# Side-chain swaps in a minibinder for an EthD family reductase

The target is a bacterial EthD family reductase.

Target sequence: MSGGKDMFKVSVMYPNVDGARFDYDYYRTSHMNLVREHLGEFGLVKTEVEKGVSGGGEAPAPYIGIGTLYFDSADGYDRGIVRWGSVLRADIPNFTNVSPIRQISEILG

Starting binder sequence: LYYFLVYLKLTREERQLLQRVLLEQNPAARAAYDDFLRYARAAMEEHGDDSTEEELRMVVAENVAETFLIEQSAAAREFMEDFLRRYIQ

Modelled complex:
């Protein structure tokens, strides 16, 4: 019902640019273990990893990969990034050469 | 990620210098720093964090600089090329 806990997610999207390389096995295991290890105390509930398939029909996928981090608060991600952002960012070159973009969203249903 | 990788190879002292120069030269980076620092202070107080003001400023500066470089905008490229020329060579 509407009285349940508010949930938030952070979408970390890696654009499907020419020359993009993405190590999905490292990302879903090693990187997400690092994320859970450091952000768990800030209300991280769940992680998901997505491999881009298409933009619909024959359109290429806009994103080669997407990581989704679920939080139980609007500010948990940012609090975690104050403390651990440098550690997490330093791991990015281990799985991709692509610069991510991010969006924090409230989940409405 | 090229300029972020270059940044990671700098010494700690060089990275801290880069952070200070960025905040002095780039109004958008300075605005982001001020906003994030204000947020971080409020979060620290609310959650009982023992960080000193100086530690908090250092962490926020690092976050702002790394975010700026990892996005690889034309501004980030121009800044980094100029920084390396003036301060590392």
């Amino acid at each position: 019902m509407s009285g349940g806990k508010d949930m938030f997610k952070v979408s970390v999207m890696y654009p499907n640019v020419d020359g993009a390389r993405f190590d999905y096995d490292y990302y879903r295991t090693s990187h997400m273990n690092l994320v859970r290890e450091h952000l768990g105390e800030f209300g991280l509930v769940k992680t998901e990893v997505e491999k881009g398939v298409s933009g619909g029909g024959e359109a290429p996928a806009p994103y080669i990969g997407i990581g989704t981090l679920y939080f139980d608060s609007a500010d948990g991600y940012d609090r975690g990034i104050v403390r651990w952002g440098s550690v997490l960012r330093a791991d990015i070159p281990n799985f991709t050469n692509v610069s991510p973009i991010r969006q924090i969203s409230e989940i409405l249903g | 990620l090229y300029y972020f990788l270059v940044y990671l190879k700098l010494t700690r002292e060089e990275r801290q210098l880069l952070q200070r120069v960025l905040l002095e030269q780039n109004p958008a980076a300075r605005a982001a720093y001020d906003d994030f620092l204000r947020y971080a202070r409020a979060a620290m107080e609310e959650h009982g964090d023992d960080s000193t003001e100086e530690e908090l400023r250092m962490v926020v500066a690092e976050n702002v600089a790394e975010t700026f470089l990892i996005e690889q905008s034309a501004a980030a490229r121009e800044f980094m090329e100029d920084f390396l020329r003036r301060y590392i060579q």

Every structure and every gain or loss in binding described here is a computed prediction, unconfirmed by experiment.

## The binder's N-terminal region and helix 5

Q: What does L1→T, in the binder's opening loop, do to the starting design?

A: Predicted binding is far weaker. L1 rests against target I92, P93, N97 and V98, whereas the threonine variant cannot be placed reliably on the target. This largely nonpolar patch probably needs more hydrocarbon than a short, polar side chain offers.

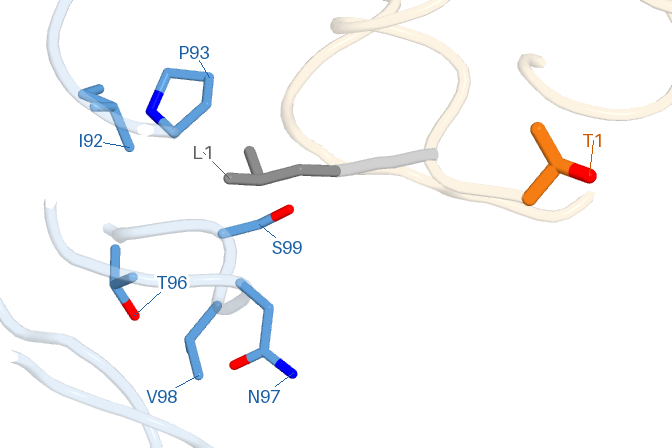
L1→T overlaid on the earlier pose near target I92, P93, N97 and V98, with the old side chain gray, the new one orange and target residues blue. Each close-up shows one of several predicted models, with close polar atoms joined by dashes; the description keeps to bonds found in a majority of the models.

Q: How does F4→S, in binder helix 1, compare with the start?

A: It ranks far lower, so the start remains the running best. The F4 ring lies against target R89 and A90, and with serine no dependable binding arrangement emerges. Losing the ring's broad nonpolar surface is a likely cause.

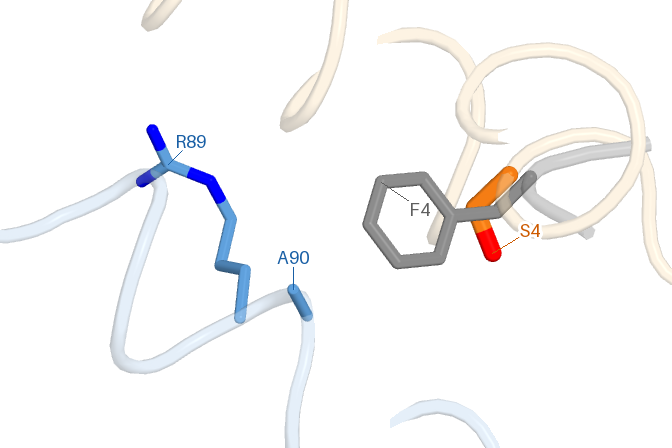
F4→S overlaid on the earlier pose, with target R89 and A90.

Q: What is the effect of S73→P in binder helix 5?

A: Predicted binding is stronger, and this variant becomes the running best. S73 has no consistent partner, while proline sits against target S99. Elsewhere, binder F4 reaches target P93 as L1 lets go of it, F36 meets target D78, and H47 hydrogen-bonds to target R79. Proline's restricted backbone often suits the start of a helix, so rigidity may help alongside the new contact.

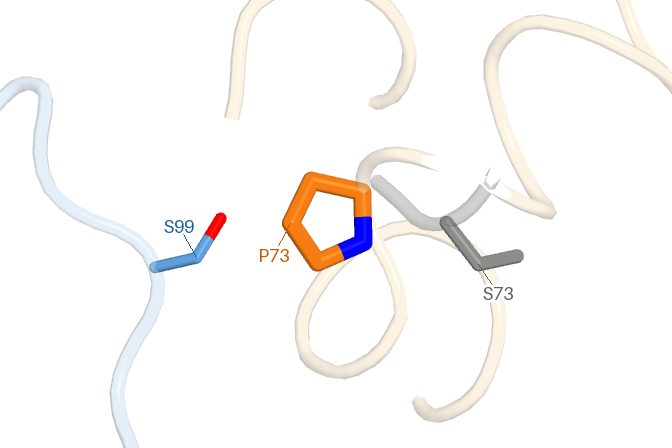
S73→P beside target S99.

Q: With P73 in place, how does F4→W fare in helix 1?

A: The swap is computed to be highly unfavorable. Tryptophan touches target R89, A90 and P93, just as phenylalanine does. Binder E62 gains a hydrogen bond to target S86, while N63 loses its packing against target R89, and E66 against S86. The larger ring may shift the fit, but these contacts do not clearly explain so large a drop.

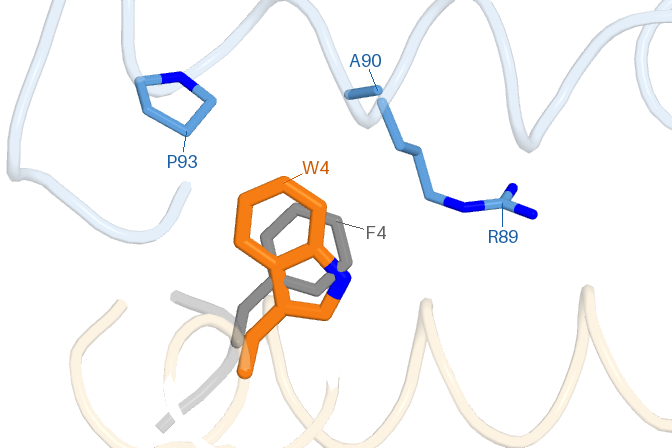
F4→W with target R89, A90 and P93.

## Binder helices 3 and 1

Q: What follows from E46→Q in binder helix 3?

A: The variant ranks far below the running best. E46 lies near target D75, another negative charge, so a neutral amide might be expected to ease repulsion. Yet the modelled complex becomes uncertain, a result the contacts do not explain.

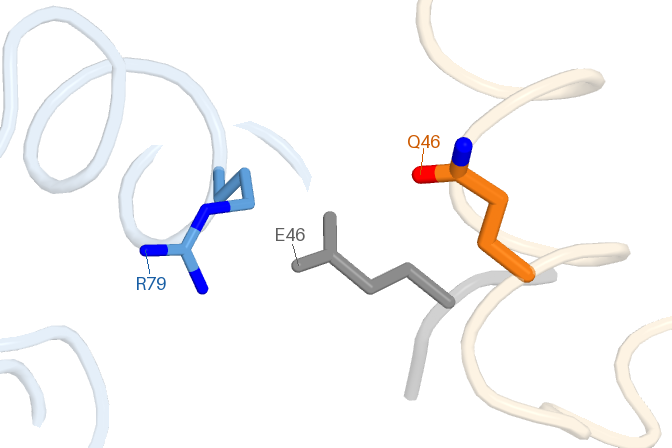
E46→Q overlaid on the earlier pose, with target R79.

Q: Where does F36→H, also in helix 3, rank?

A: It ranks far lower. F36 presses against target D78 and V82, but the histidine variant has no well-defined position on the target. Histidine is smaller and more polar, which probably makes it a poor cover for the valine's methyl groups.

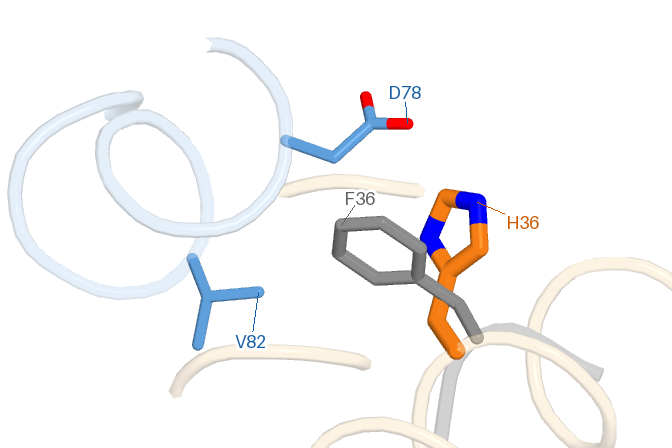
F36→H overlaid on the earlier pose, with target D78 and V82.

Q: How does the design respond to H47→W, further along helix 3?

A: Predicted binding is much weaker. H47 touches target F42 and hydrogen-bonds to target R79, while the tryptophan complex is too uncertain to assign contacts. The bulkier ring may not fit, and it lacks histidine's ability to accept a hydrogen bond at a ring nitrogen.

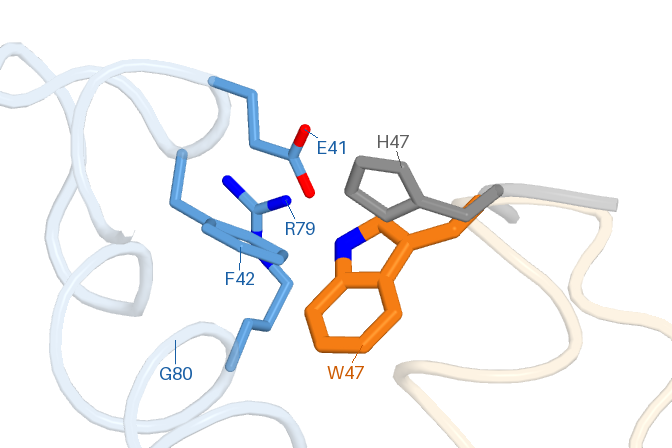
H47→W with target E41, F42, R79 and G80.

Q: What does L5→V do in binder helix 1?

A: It is predicted to be helpful and joins P73 in the running best. Both leucine and valine lean on target P93. Binder H47 loses its hydrogen bond to target R79, as does N63 to the backbone of target I81. A compact nonpolar side chain appears sufficient here, though the contacts do not account for the improvement.

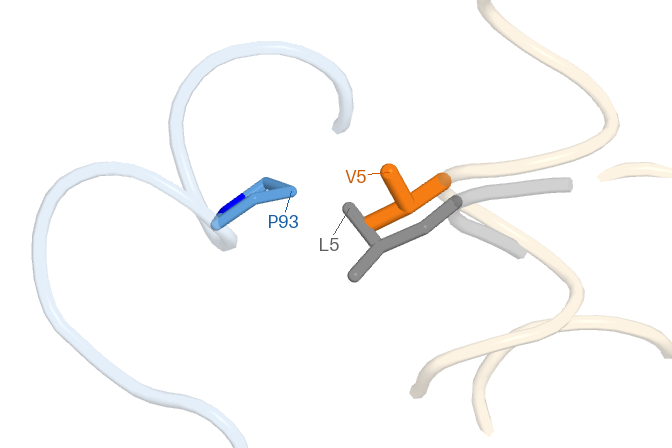
L5→V beside target P93.

Q: Next to the new V5, what comes of F4→P?

A: The swap is predicted to be very harmful. F4 covers target R89, A90 and P93, and the proline variant finds no convincing placement. Proline removes the aromatic ring and may distort helix 1. Together with serine and tryptophan, it suggests a site sensitive to both size and shape.

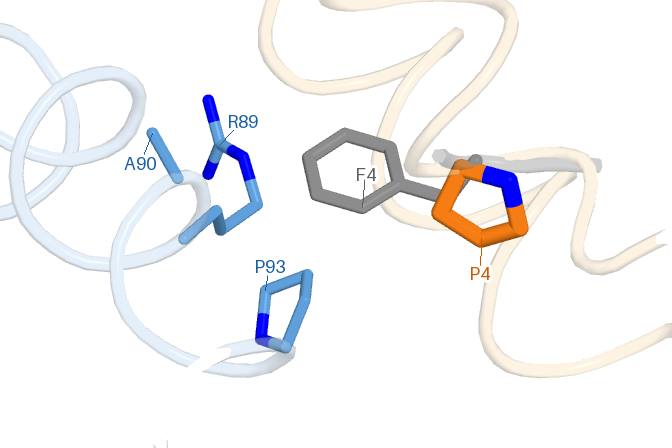
F4→P overlaid on the earlier pose, with target R89, A90 and P93.

Q: How does Y39→R in binder helix 3 compare with the running best?

A: Predicted binding is far stronger, and R39 is carried forward with V5 and P73. Tyrosine lies against target D75 and D78, whereas arginine forms a salt bridge with D78. Binder A43 now touches D75, and H47 hydrogen-bonds to target D75 and R79, although E66 loses its hold on target S86. Placing a positive charge at this acidic patch plausibly drives the gain.

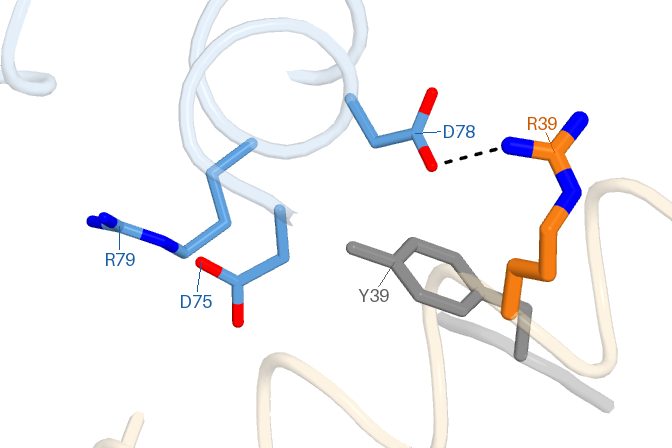
Y39→R with target D75, D78 and R79.

## Binder helix 4 and its neighbors

Q: What happens with I70→F in binder helix 4?

A: The variant ranks far lower. I70 nestles against target R89, I92 and P100 and makes a backbone hydrogen bond to S99. Phenylalanine keeps all but the R89 contact. Binder L1 also loses target I92 and its backbone bond to S99, while N63 shifts its packing from target R89 to I81 and E66 regains target S86. The ring may be too bulky for the area it shares with L1.

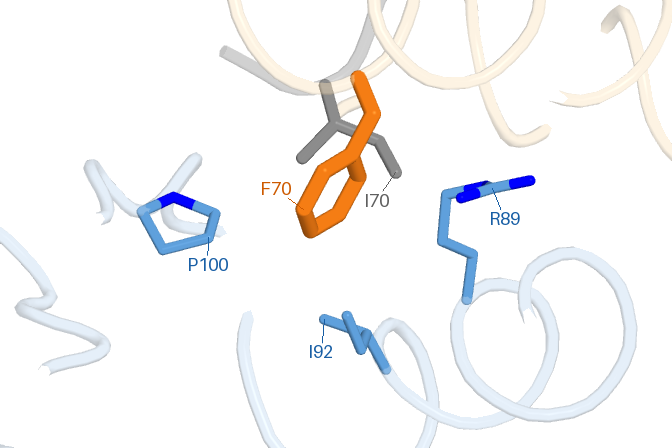
I70→F with target R89, I92 and P100.

Q: And what about I70→K?

A: It is computed to be strongly unfavorable. In place of isoleucine's fit against target R89, I92 and P100, there is no trustworthy bound structure. Lysine would bring a positive charge to a nonpolar patch beside an arginine. Both swaps at this position suggest a preference for compact, branched hydrocarbon.

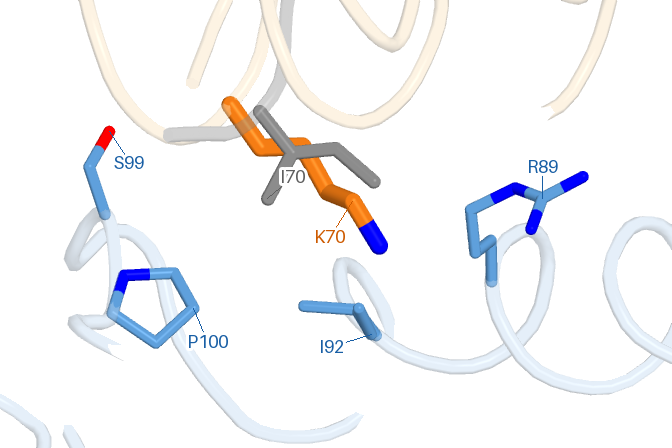
I70→K overlaid on the earlier pose, with target R89, I92, S99 and P100.

Q: How does L56→W, earlier in helix 4, affect the design?

A: Predicted binding is far weaker. L56 only grazes target V82, and tryptophan makes fuller contact with it. Binder E62 and E66 gain contacts with target S86, and N63 with target I81, but H47 loses its hydrogen bond to target D75 and I70 parts from target I92. The added bulk may push more valuable contacts out of place.

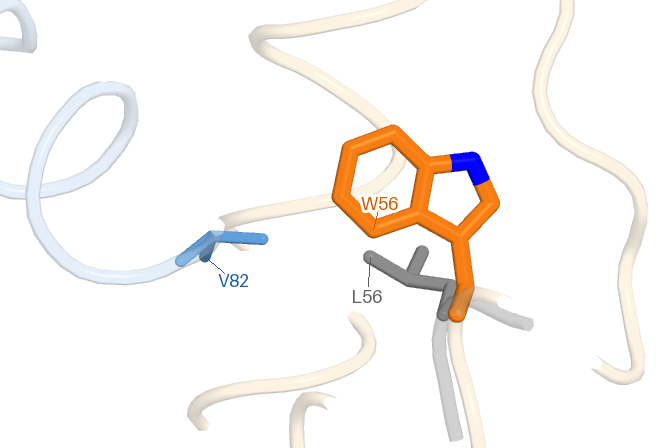
L56→W beside target V82.

Q: What is the result of M44→F in binder helix 3?

A: It ranks about the same and is not kept. M44 has no lasting contact with the target, while phenylalanine reaches target R79 and V82, and binder N63 gains target I81. The position seems to have room for a ring, but the extra contact brings no clear predicted benefit.

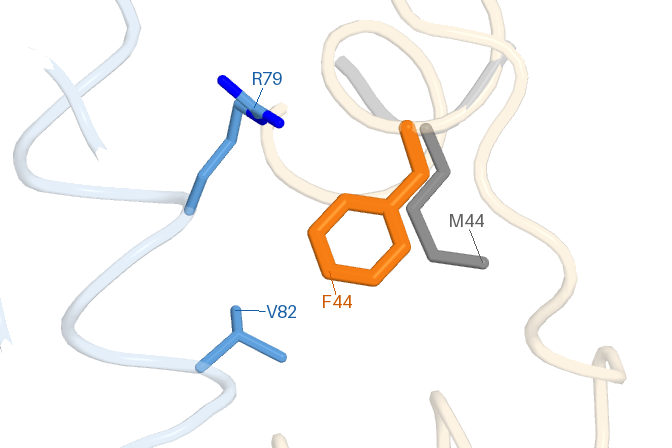
M44→F with target R79 and V82.

Q: Where does T67→D in binder helix 4 leave the design?

A: Predicted binding is essentially unchanged, so the running best retains T67. Threonine just brushes target R89 and R102, and aspartate forms salt bridges with them. Binder N63 gains target I81 and E66 hydrogen-bonds to target S86, while I70 loses target I92. That loss, or the cost of stripping water from charged groups, may cancel the new attraction.

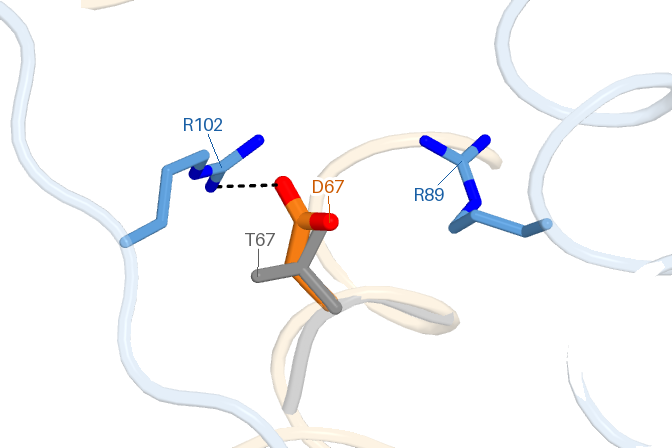
T67→D with target R89 and R102.

Q: What does P73→T do in binder helix 5?

A: The variant ranks far lower, and P73 stays. Threonine does not maintain proline's contact with target S99. Binder F4, A43 and N63 lose packing against target P93, D75 and R89, respectively, though N63 gains target I81 and E66 gains target S86. Since serine also ranks below proline, the rigid ring probably suits this spot better than a small hydroxyl side chain.

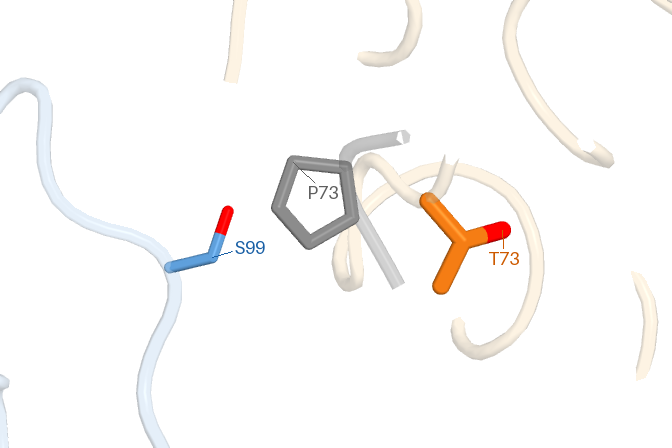
P73→T beside target S99.

## The whole interface

The best design overall combines S73→P, L5→V and Y39→R. It ranks far above the start, and its interface is predicted with confidence.

Final binder sequence: LYYFVVYLKLTREERQLLQRVLLEQNPAARAAYDDFLRRARAAMEEHGDDSTEEELRMVVAENVAETFLIEQPAAAREFMEDFLRRYIQ

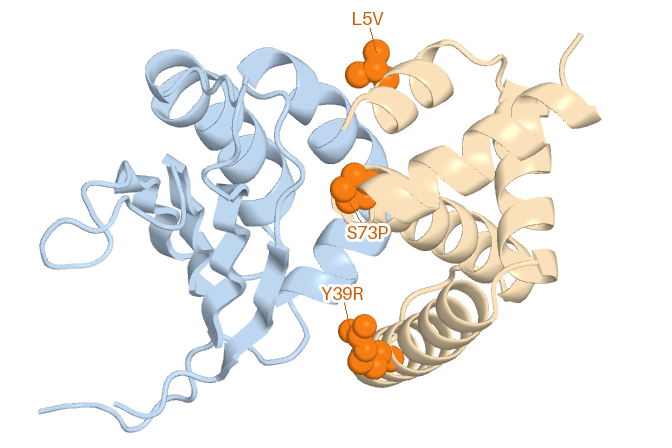
The final complex, with the target pale blue, the binder pale orange and the side chains from L5→V, Y39→R and S73→P as orange spheres.

Along the target stretch from R89 to P100, the predictions favor closely fitted nonpolar side chains on the binder: leucine at 1, phenylalanine at 4, valine at 5, isoleucine at 70 and proline at 73. In the final model, binder E66 and E71 border this area with salt bridges to target R89 and R102, respectively, though no swap tests them.

From target D75 to V82, the predictions favor a positive arginine at binder position 39, a nonpolar ring at 36 and a hydrogen-bonding histidine at 47. They also prefer glutamate to glutamine at 46, despite the nearby negative charge.

They argue against polar replacements at binder positions 1, 4, 36, 70 and 73, proline at 4, and bulkier aromatic side chains at 4, 47, 56 and 70. Added contact alone is a poor guide: a ring at 44 and salt bridges at 67 each leave predicted binding about where it stands.